Shaping an antibody Fv against a bacterial galectin

Our target is a galectin from bacteria, possibly just one domain of the protein. The site is made mostly of beta strands, which present aromatic, small polar and positively charged side chains.

The target sequence is: MTTDINEPIKVKLIVGKGSIKIISLFWNNRVIPVESITYRWTTKKGIYPLFHFAVLSNGSVIEIHFNPVYLQWELDRIHMDG

Our binder is an antibody Fv, numbered sequentially along VH and along VL, and it starts as: VH: QVQLVQSGAEVKKPGSSVKVSCKASGGTISNLGISWVRQAPGQGLEWMGWIIDKYGLTNYAQKFQGRVIITADESSNTAYMELNSLKSEDTAVYYCAKLGGVYDGGEIIFEGFGLDIWGQGTMVTVSS VL: DIVLTQTPLSLPVSLGDQASISCRSSQSDEKYDYSDLFHWYLQKPGQSPKLLIYKASNRASGVPDRFSGSGSGTDFTLKISRVEAEDLGVYFCSQEHGIRGLTFGAGTKLELK

Backbone model:
Amino acid sequence: MTTDINEPIKVKLIVGKGSIKIISLFWNNRVIPVESITYRWTTKKGIYPLFHFAVLSNGSVIEIHFNPVYLQWELDRIHMDG
Amino acid sequence: QVQLVQSGAEVKKPGSSVKVSCKASGGTISNLGISWVRQAPGQGLEWMGWIIDKYGLTNYAQKFQGRVIITADESSNTAYMELNSLKSEDTAVYYCAKLGGVYDGGEIIFEGFGLDIWGQGTMVTVSS
Amino acid sequence: DIVLTQTPLSLPVSLGDQASISCRSSQSDEKYDYSDLFHWYLQKPGQSPKLLIYKASNRASGVPDRFSGSGSGTDFTLKISRVEAEDLGVYFCSQEHGIRGLTFGAGTKLELK
């Protein structure tokens, strides 16, 4: 089951040379721990890239993306049977 | 380099099921993303679904939802595609193919590099 | 559902000709460029498909430089600068949809006149 959310969120992450680790999402006054990044891809909106991530959390797959122009994360959708 | 070797051709009756295997070498099946694609005689390519076993992820094309089951078995290093309730329209060559992936800090993250390695195909003929 | 429309469906050529194959996605969001999700495959007679171009313009390993991909948004083109006999076969475009799957075009058969 996929539920579209389309809401801004905060993301706790660590970025090192050659790696990114997403630690948790903050959405609806809740911390959602992230186990791993499973899939990533890029789209472009106008001249700006959007960085997309599918993350695994407690049996669900959550799609999020980062807009580097506005320094903004959004939660796009949640897949419950992943 | 990863290689994918599929099971041999099968002839099936309508209403039965088929289970095609895809054995990997040069990599561990649970760390691969595997898509299944079919091609009816003289026709184009049709995506059926994919598995990333490491993350317990499967996804199926809407057309096959409820009829297809994609699995992987790490002990045999083999992925499987099972198609149920076969019809004559299911006569096709069935391919397995590998998703691209990258390592990032010791993690495997899949990315849109296309289907870079393909199995040899398995002909499934459905006839009465 | 997303549909990829390839044109032409059949492309008769002489060896040494240039060839050009188009792929258009029905995805309607004009503000987005999906080039990083577009790929091209060649299926030679009697063989499995083989990745030719990934992310619209990048040649896969071992693909000769006479093959080039271009395009942006939802419109993509594959060109062959000088067709050789080994290039004959069916060319498929594809578009990925993140973790939800992918779509193939109907194919373009490159064949001798």

Every structure and outcome here is a computer's prediction of how the proteins meet, and none is a laboratory measurement.

At the outset, CDR-H3 lies along target residues I37 to R40, and CDR-H2 sits by S36, T38 and V61. CDR-L1 covers W41 to K45, while CDR-L3 reaches Y39 and H79. At each step, a script makes replacements in the best design so far, the incumbent, and we compare the two.

Step 1. We begin with Y to S at position 55 of VH, plus K to D at position 31 and Y to D at position 32 of VL. VH Y55 rests on the target's S36 and T38, VL K31 grazes K44 to G46, and VL Y32 leans on K45 and L50. The variant ranks worse, so we keep the starting design. Its placement is too uncertain to read contacts from. Losing two aromatic rings is a plausible cause, but we cannot separate the three replacements.

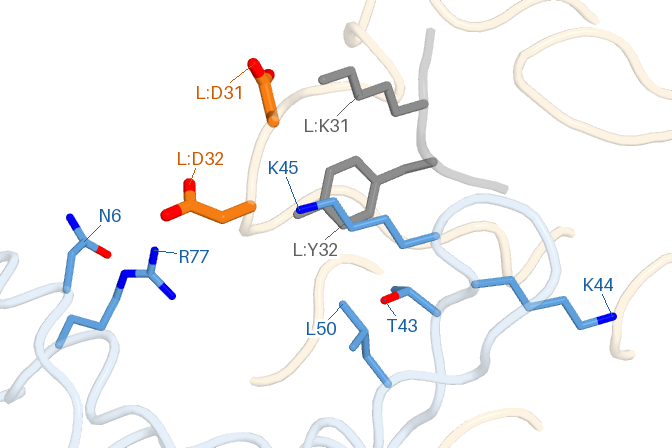
VL Y to D at position 32 and K to D at position 31, overlaid on the earlier pose near K44, K45 and L50, with old side chains gray, new ones orange and target residues blue. Dashes in these pictures mark polar contacts in a single prediction; the text goes by what most predictions agree on, which may be fewer bonds.

Step 2. In VH, we try G to T at position 56, V to F at position 102 and F to N at position 110. G56 has no lasting contact, and V102 brushes the target's R40. F110 lies against Y39, its backbone hydrogen-bonded to T38 and R40. The ranking hardly moves, and the incumbent stays. VH F102 now packs against R40, and G112 gains a backbone bond to it. However, N110 drops the T38 bond, and VH D104 loses its links to I20 and R40. Gains and losses may cancel.

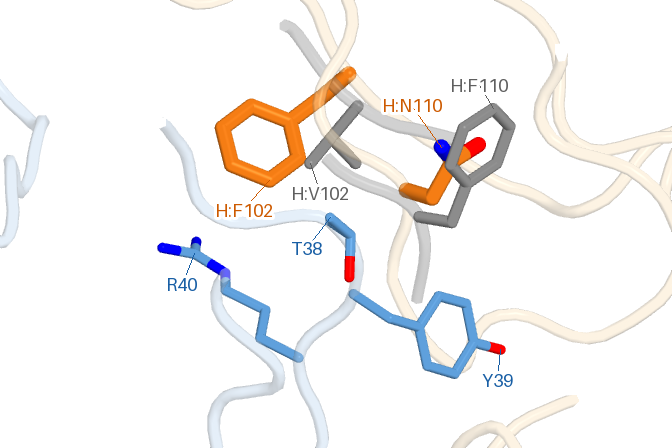
VH F to N at position 110 and V to F at position 102, with T38, Y39 and R40.

Step 3. Next comes G to A at position 112 of VH, in CDR-H3, where the glycine only skims the target's Y39 and R40. Predicted affinity is higher, and this becomes the incumbent. A112 makes a backbone hydrogen bond with R40, although VH D104 loses its salt bridge there and VH I109 slips off Y39. Alanine allows fewer backbone shapes than glycine, so it may steady the loop against the strand.

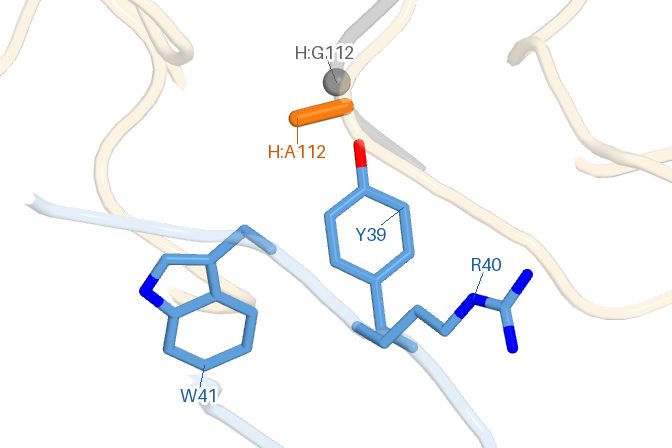
VH G to A at position 112, beside Y39, R40 and W41.

Step 4. Now we take Y to W at position 55 of VH. In the incumbent, this CDR-H2 tyrosine contacts the target's S36, T38 and L56 and hydrogen-bonds to the backbone of I37. The result is a far poorer predicted binder, and we discard it. Tryptophan touches the same three residues but loses the hydrogen bond. The spot seems to suit tyrosine's size and hydroxyl, which a bigger ring cannot imitate.

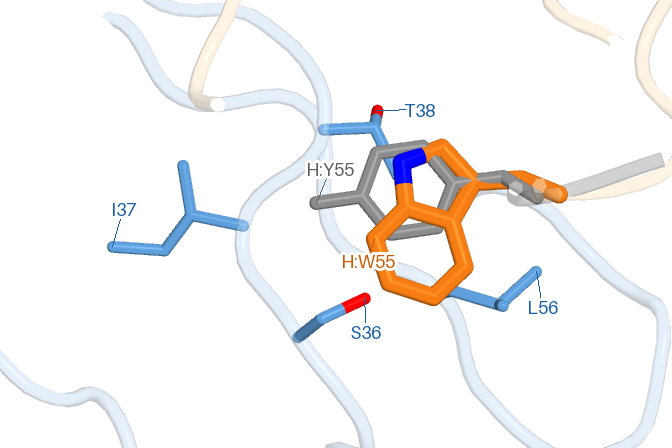
VH Y to W at position 55, with S36, I37, T38 and L56.

Step 5. The same tyrosine, with the same contacts, undergoes Y to R at position 55 of VH. This ranks worse, so tyrosine remains. Arginine only grazes the target's E35 and L56, and VH L57 comes away from T38, despite some new contacts elsewhere. A flexible, charged chain probably cannot cover this patch as a flat ring does.

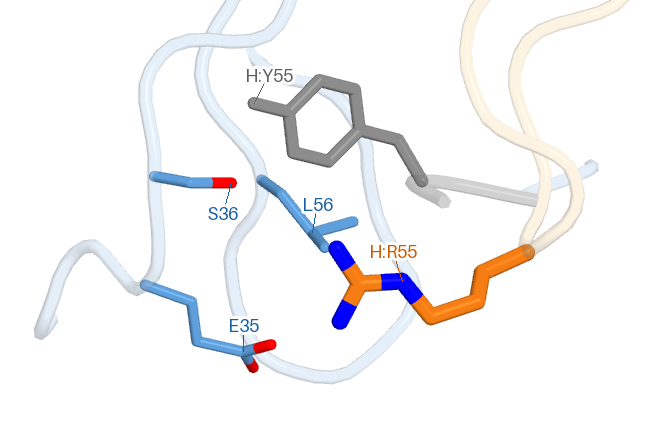
VH Y to R at position 55, with the old binder overlaid on the new pose near E35, S36 and L56.

Step 6. Over in CDR-L1, we make D to Y at position 33 of VL. The aspartate nestles against the target's K44, and their backbones share a hydrogen bond. Predicted affinity is far lower, and the incumbent holds. Tyrosine keeps both contacts, while neighbouring VL Y32 trades K45 for T43. I suspect the missing negative charge, since the target offers two lysines here.

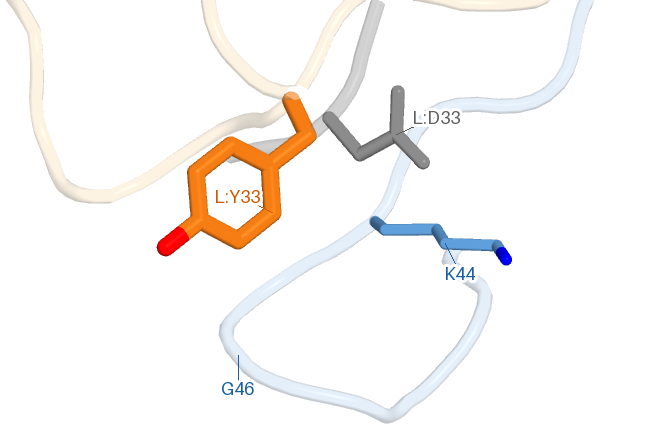
VL D to Y at position 33, near K44 and G46.

Step 7. We combine I to L at position 52 and G to P at position 100 of VH with N to E at position 58 of VL. I52 just reaches the target's T38, and the other two have no consistent contact. The combination is a better predicted binder, and all three carry forward. None of the new side chains holds the target, yet VH L99, I109 and A112 now gather on Y39, while VH E111 loses its packing on R40. Proline might stiffen CDR-H3, but no single replacement can claim the credit.

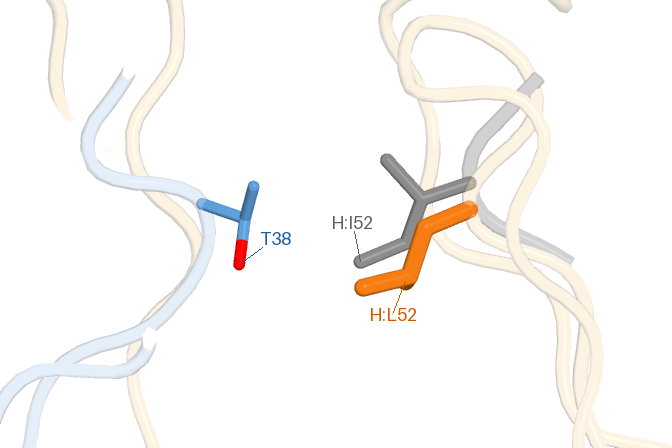
VH I to L at position 52, near T38.

Step 8. In CDR-L3, we test H to Q at position 97 of VL, a residue with no regular target contact. The variant ranks about level, and we keep histidine. Glutamine stays clear of the target too, which probably explains the indifference.

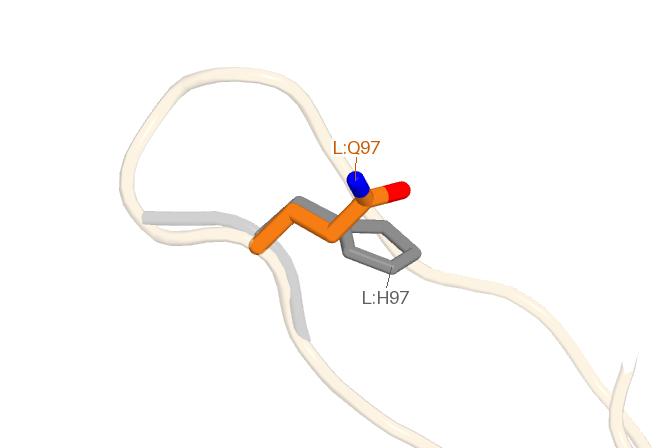
VL H to Q at position 97, with no target residue close enough to draw.

Step 9. Back in CDR-H3, the replacement is I to S at position 109 of VH. Isoleucine spreads across the target's I37, Y39 and R40. Predicted affinity is lower, so we reject it. Serine still touches I37 and hydrogen-bonds to R40, but the packing on Y39 and R40 goes, as does the salt bridge from VH E111. One polar bond apparently cannot repay the lost nonpolar surface.

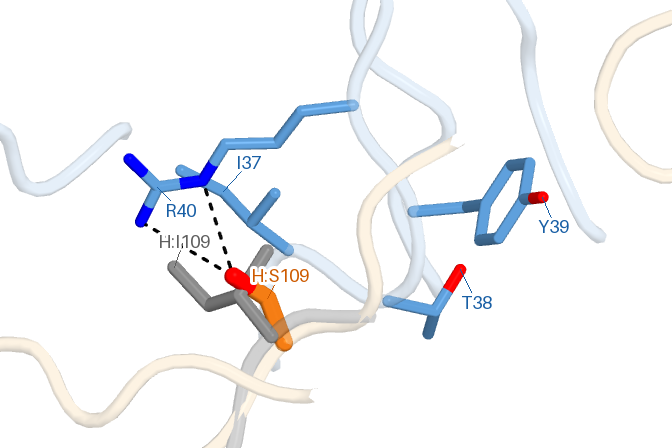
VH I to S at position 109, with I37, T38, Y39 and R40.

Step 10. Next door is F to H at position 110 of VH, where phenylalanine rests on the target's Y39 and pairs its backbone with T38 and R40. The design ranks worse and is set aside. Histidine preserves all of this, and VH D104 even regains its salt bridge to R40, so the contacts do not explain the drop. A nonpolar ring may suit Y39 better, although asparagine was tolerated alongside the other changes of step 2.

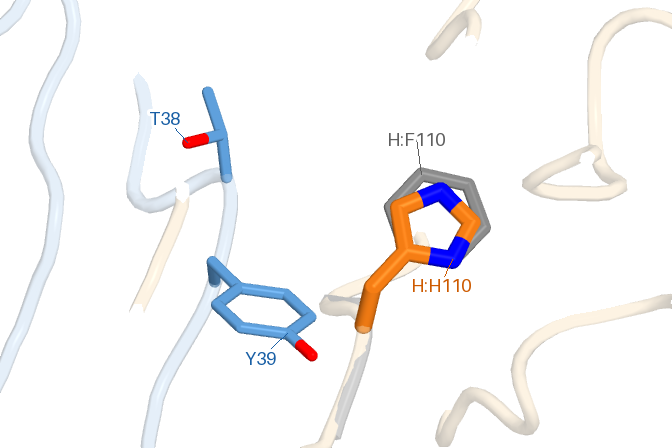
VH F to H at position 110, with T38 and Y39.

Step 11. We now join Y to G at position 55 and F to I at position 110 of VH with I to T at position 99 of VL. Y55 covers the target's S36, T38 and L56, F110 bonds to T38 and R40 and touches Y39, and I99 meets Y39 and H79. Together they give a poorer predicted binder, leaving the incumbent in place. G55 makes no stable contact, and I110 loses the T38 bond. T99 leaves Y39, touches W41 and hydrogen-bonds to E63 and H79. Losing the tyrosine fits our earlier results, but the blame may be shared.

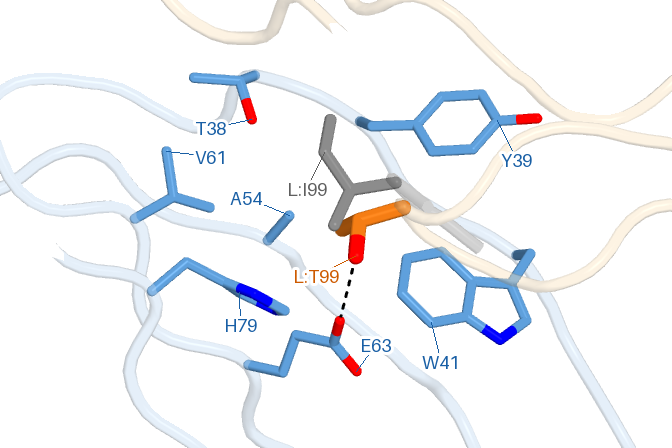
VL I to T at position 99, with Y39, W41, E63 and H79 among the surrounding residues.

Step 12. Consider I to L at position 108 of VH, a CDR-H3 residue in glancing contact with the target's I37. It ranks worse, and isoleucine stays. Leucine touches I37 just as lightly. Elsewhere VH Y55 lets go of L56, while contacts with R40 and A54 appear, so there is no clear explanation. Perhaps isoleucine's branching near the backbone supports the loop's extended shape.

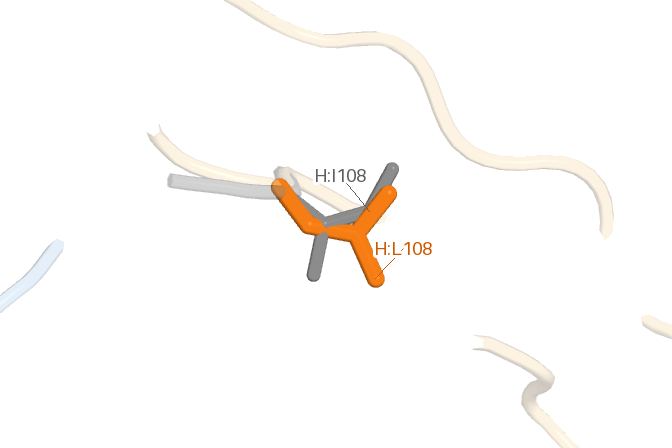
VH I to L at position 108, with no target residue in drawing range.

Step 13. Here we have E to Q at position 111 of VH, whose glutamate forms a salt bridge with the target's R40. Predicted affinity is essentially unchanged, and we retain the incumbent. Glutamine merely brushes Y39 and R40, and VH Y55 loses L56. The bridge seems to be worth little, perhaps because water competes for both charges.

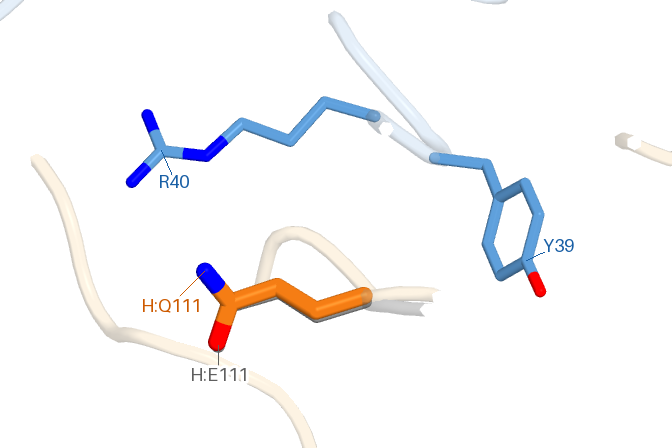
VH E to Q at position 111, beside Y39 and R40.

Step 14. In CDR-H2, we make K to V at position 54 of VH, where lysine has no sustained contact with the target. This ranks better and takes over as the incumbent. Valine also stays off the target, and the only addition is VH E111 packing on R40. The effect is probably indirect: valine might brace neighbouring Y55, or shedding a positive charge might ease the approach to a site with several basic residues.

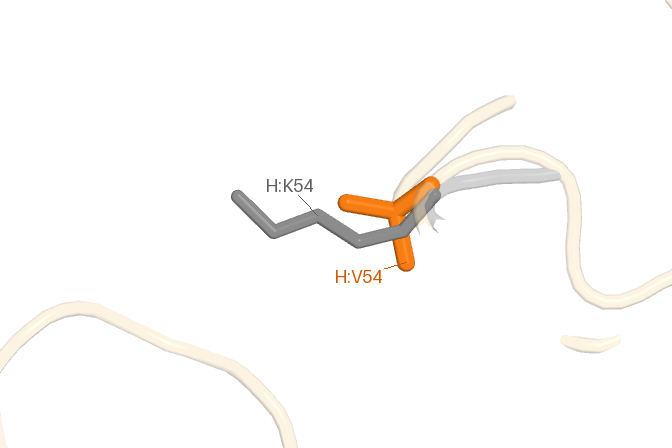
VH K to V at position 54, with no target residue near enough to show.

Step 15. We try D to S at position 33 of VL, again replacing the aspartate that packs against the target's K44 and bonds to its backbone. The variant is a far poorer predicted binder, and aspartate stays. Serine keeps the backbone bond but loses the packing. Farther away, VH Y55 releases S36, and VH D104 loses its hydrogen bonds to S19 and I20. Both a large and a small neutral residue now fare badly, which points toward charge, even though D33 shows no direct salt bridge.

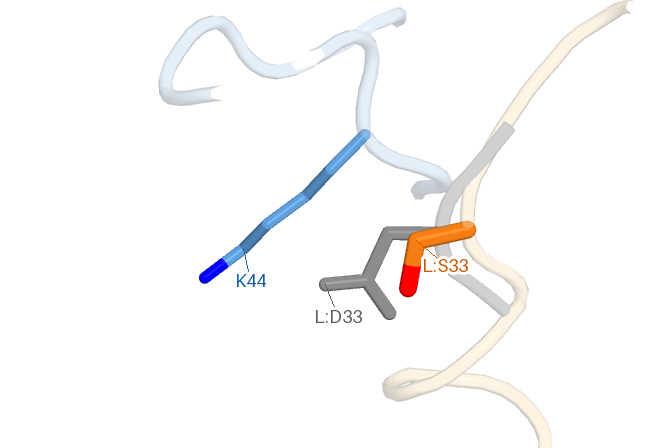
VL D to S at position 33, next to K44.

Step 16. We turn to F to L at position 113 of VH, a CDR-H3 residue without a steady target partner. The two designs rank about equally, so phenylalanine remains. Leucine finds no partner either, and presumably fills a similar nonpolar role within the antibody.

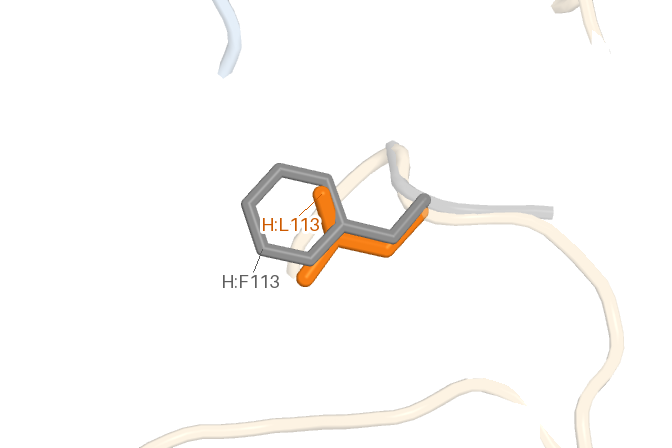
VH F to L at position 113, with no target residue close enough to appear.

The best design is therefore the one from step 14. It carries L52, V54, P100 and A112 in VH and E58 in VL. It ranks far better than the start, and its predicted interface is moderately confident.

Its sequence is: VH: QVQLVQSGAEVKKPGSSVKVSCKASGGTISNLGISWVRQAPGQGLEWMGWILDVYGLTNYAQKFQGRVIITADESSNTAYMELNSLKSEDTAVYYCAKLPGVYDGGEIIFEAFGLDIWGQGTMVTVSS VL: DIVLTQTPLSLPVSLGDQASISCRSSQSDEKYDYSDLFHWYLQKPGQSPKLLIYKASERASGVPDRFSGSGSGTDFTLKISRVEAEDLGVYFCSQEHGIRGLTFGAGTKLELK

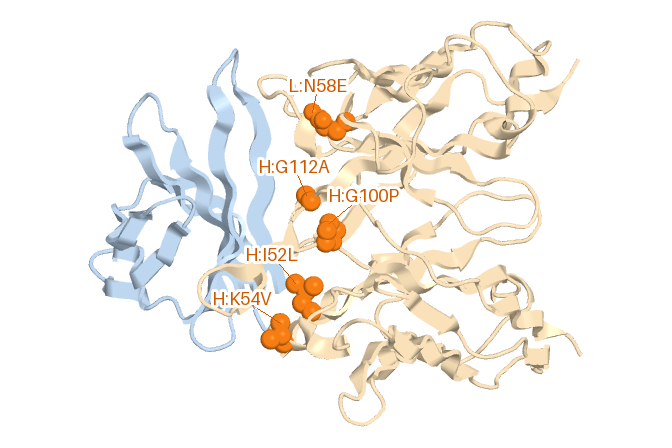
The whole final complex, with the target pale blue, the binder pale orange and the side chains that differ from the start as orange spheres.

So what does this target want? The predictions favor a CDR-H3 whose backbone pairs with the target's T38 and R40, with nonpolar side chains around Y39: I109 and F110 of VH, supported by L99 and A112. They favor tyrosine at VH 55, covering S36, T38 and L56, and aspartate at VL 33, beside K44. In the final model, VL Y32 and D36 also hold that lysine-bearing stretch and VL I99 contacts Y39 and H79, though none is tested alone.

The predictions argue against tryptophan or arginine at VH 55, neutral residues at VL 33, serine at VH 109, histidine at VH 110 and even leucine at VH 108. The salt bridge from VH E111 to R40 looks dispensable. Every improvement comes from positions that initially touch the target little or not at all, so the predictions favor keeping the main contact residues and tuning the loops around them.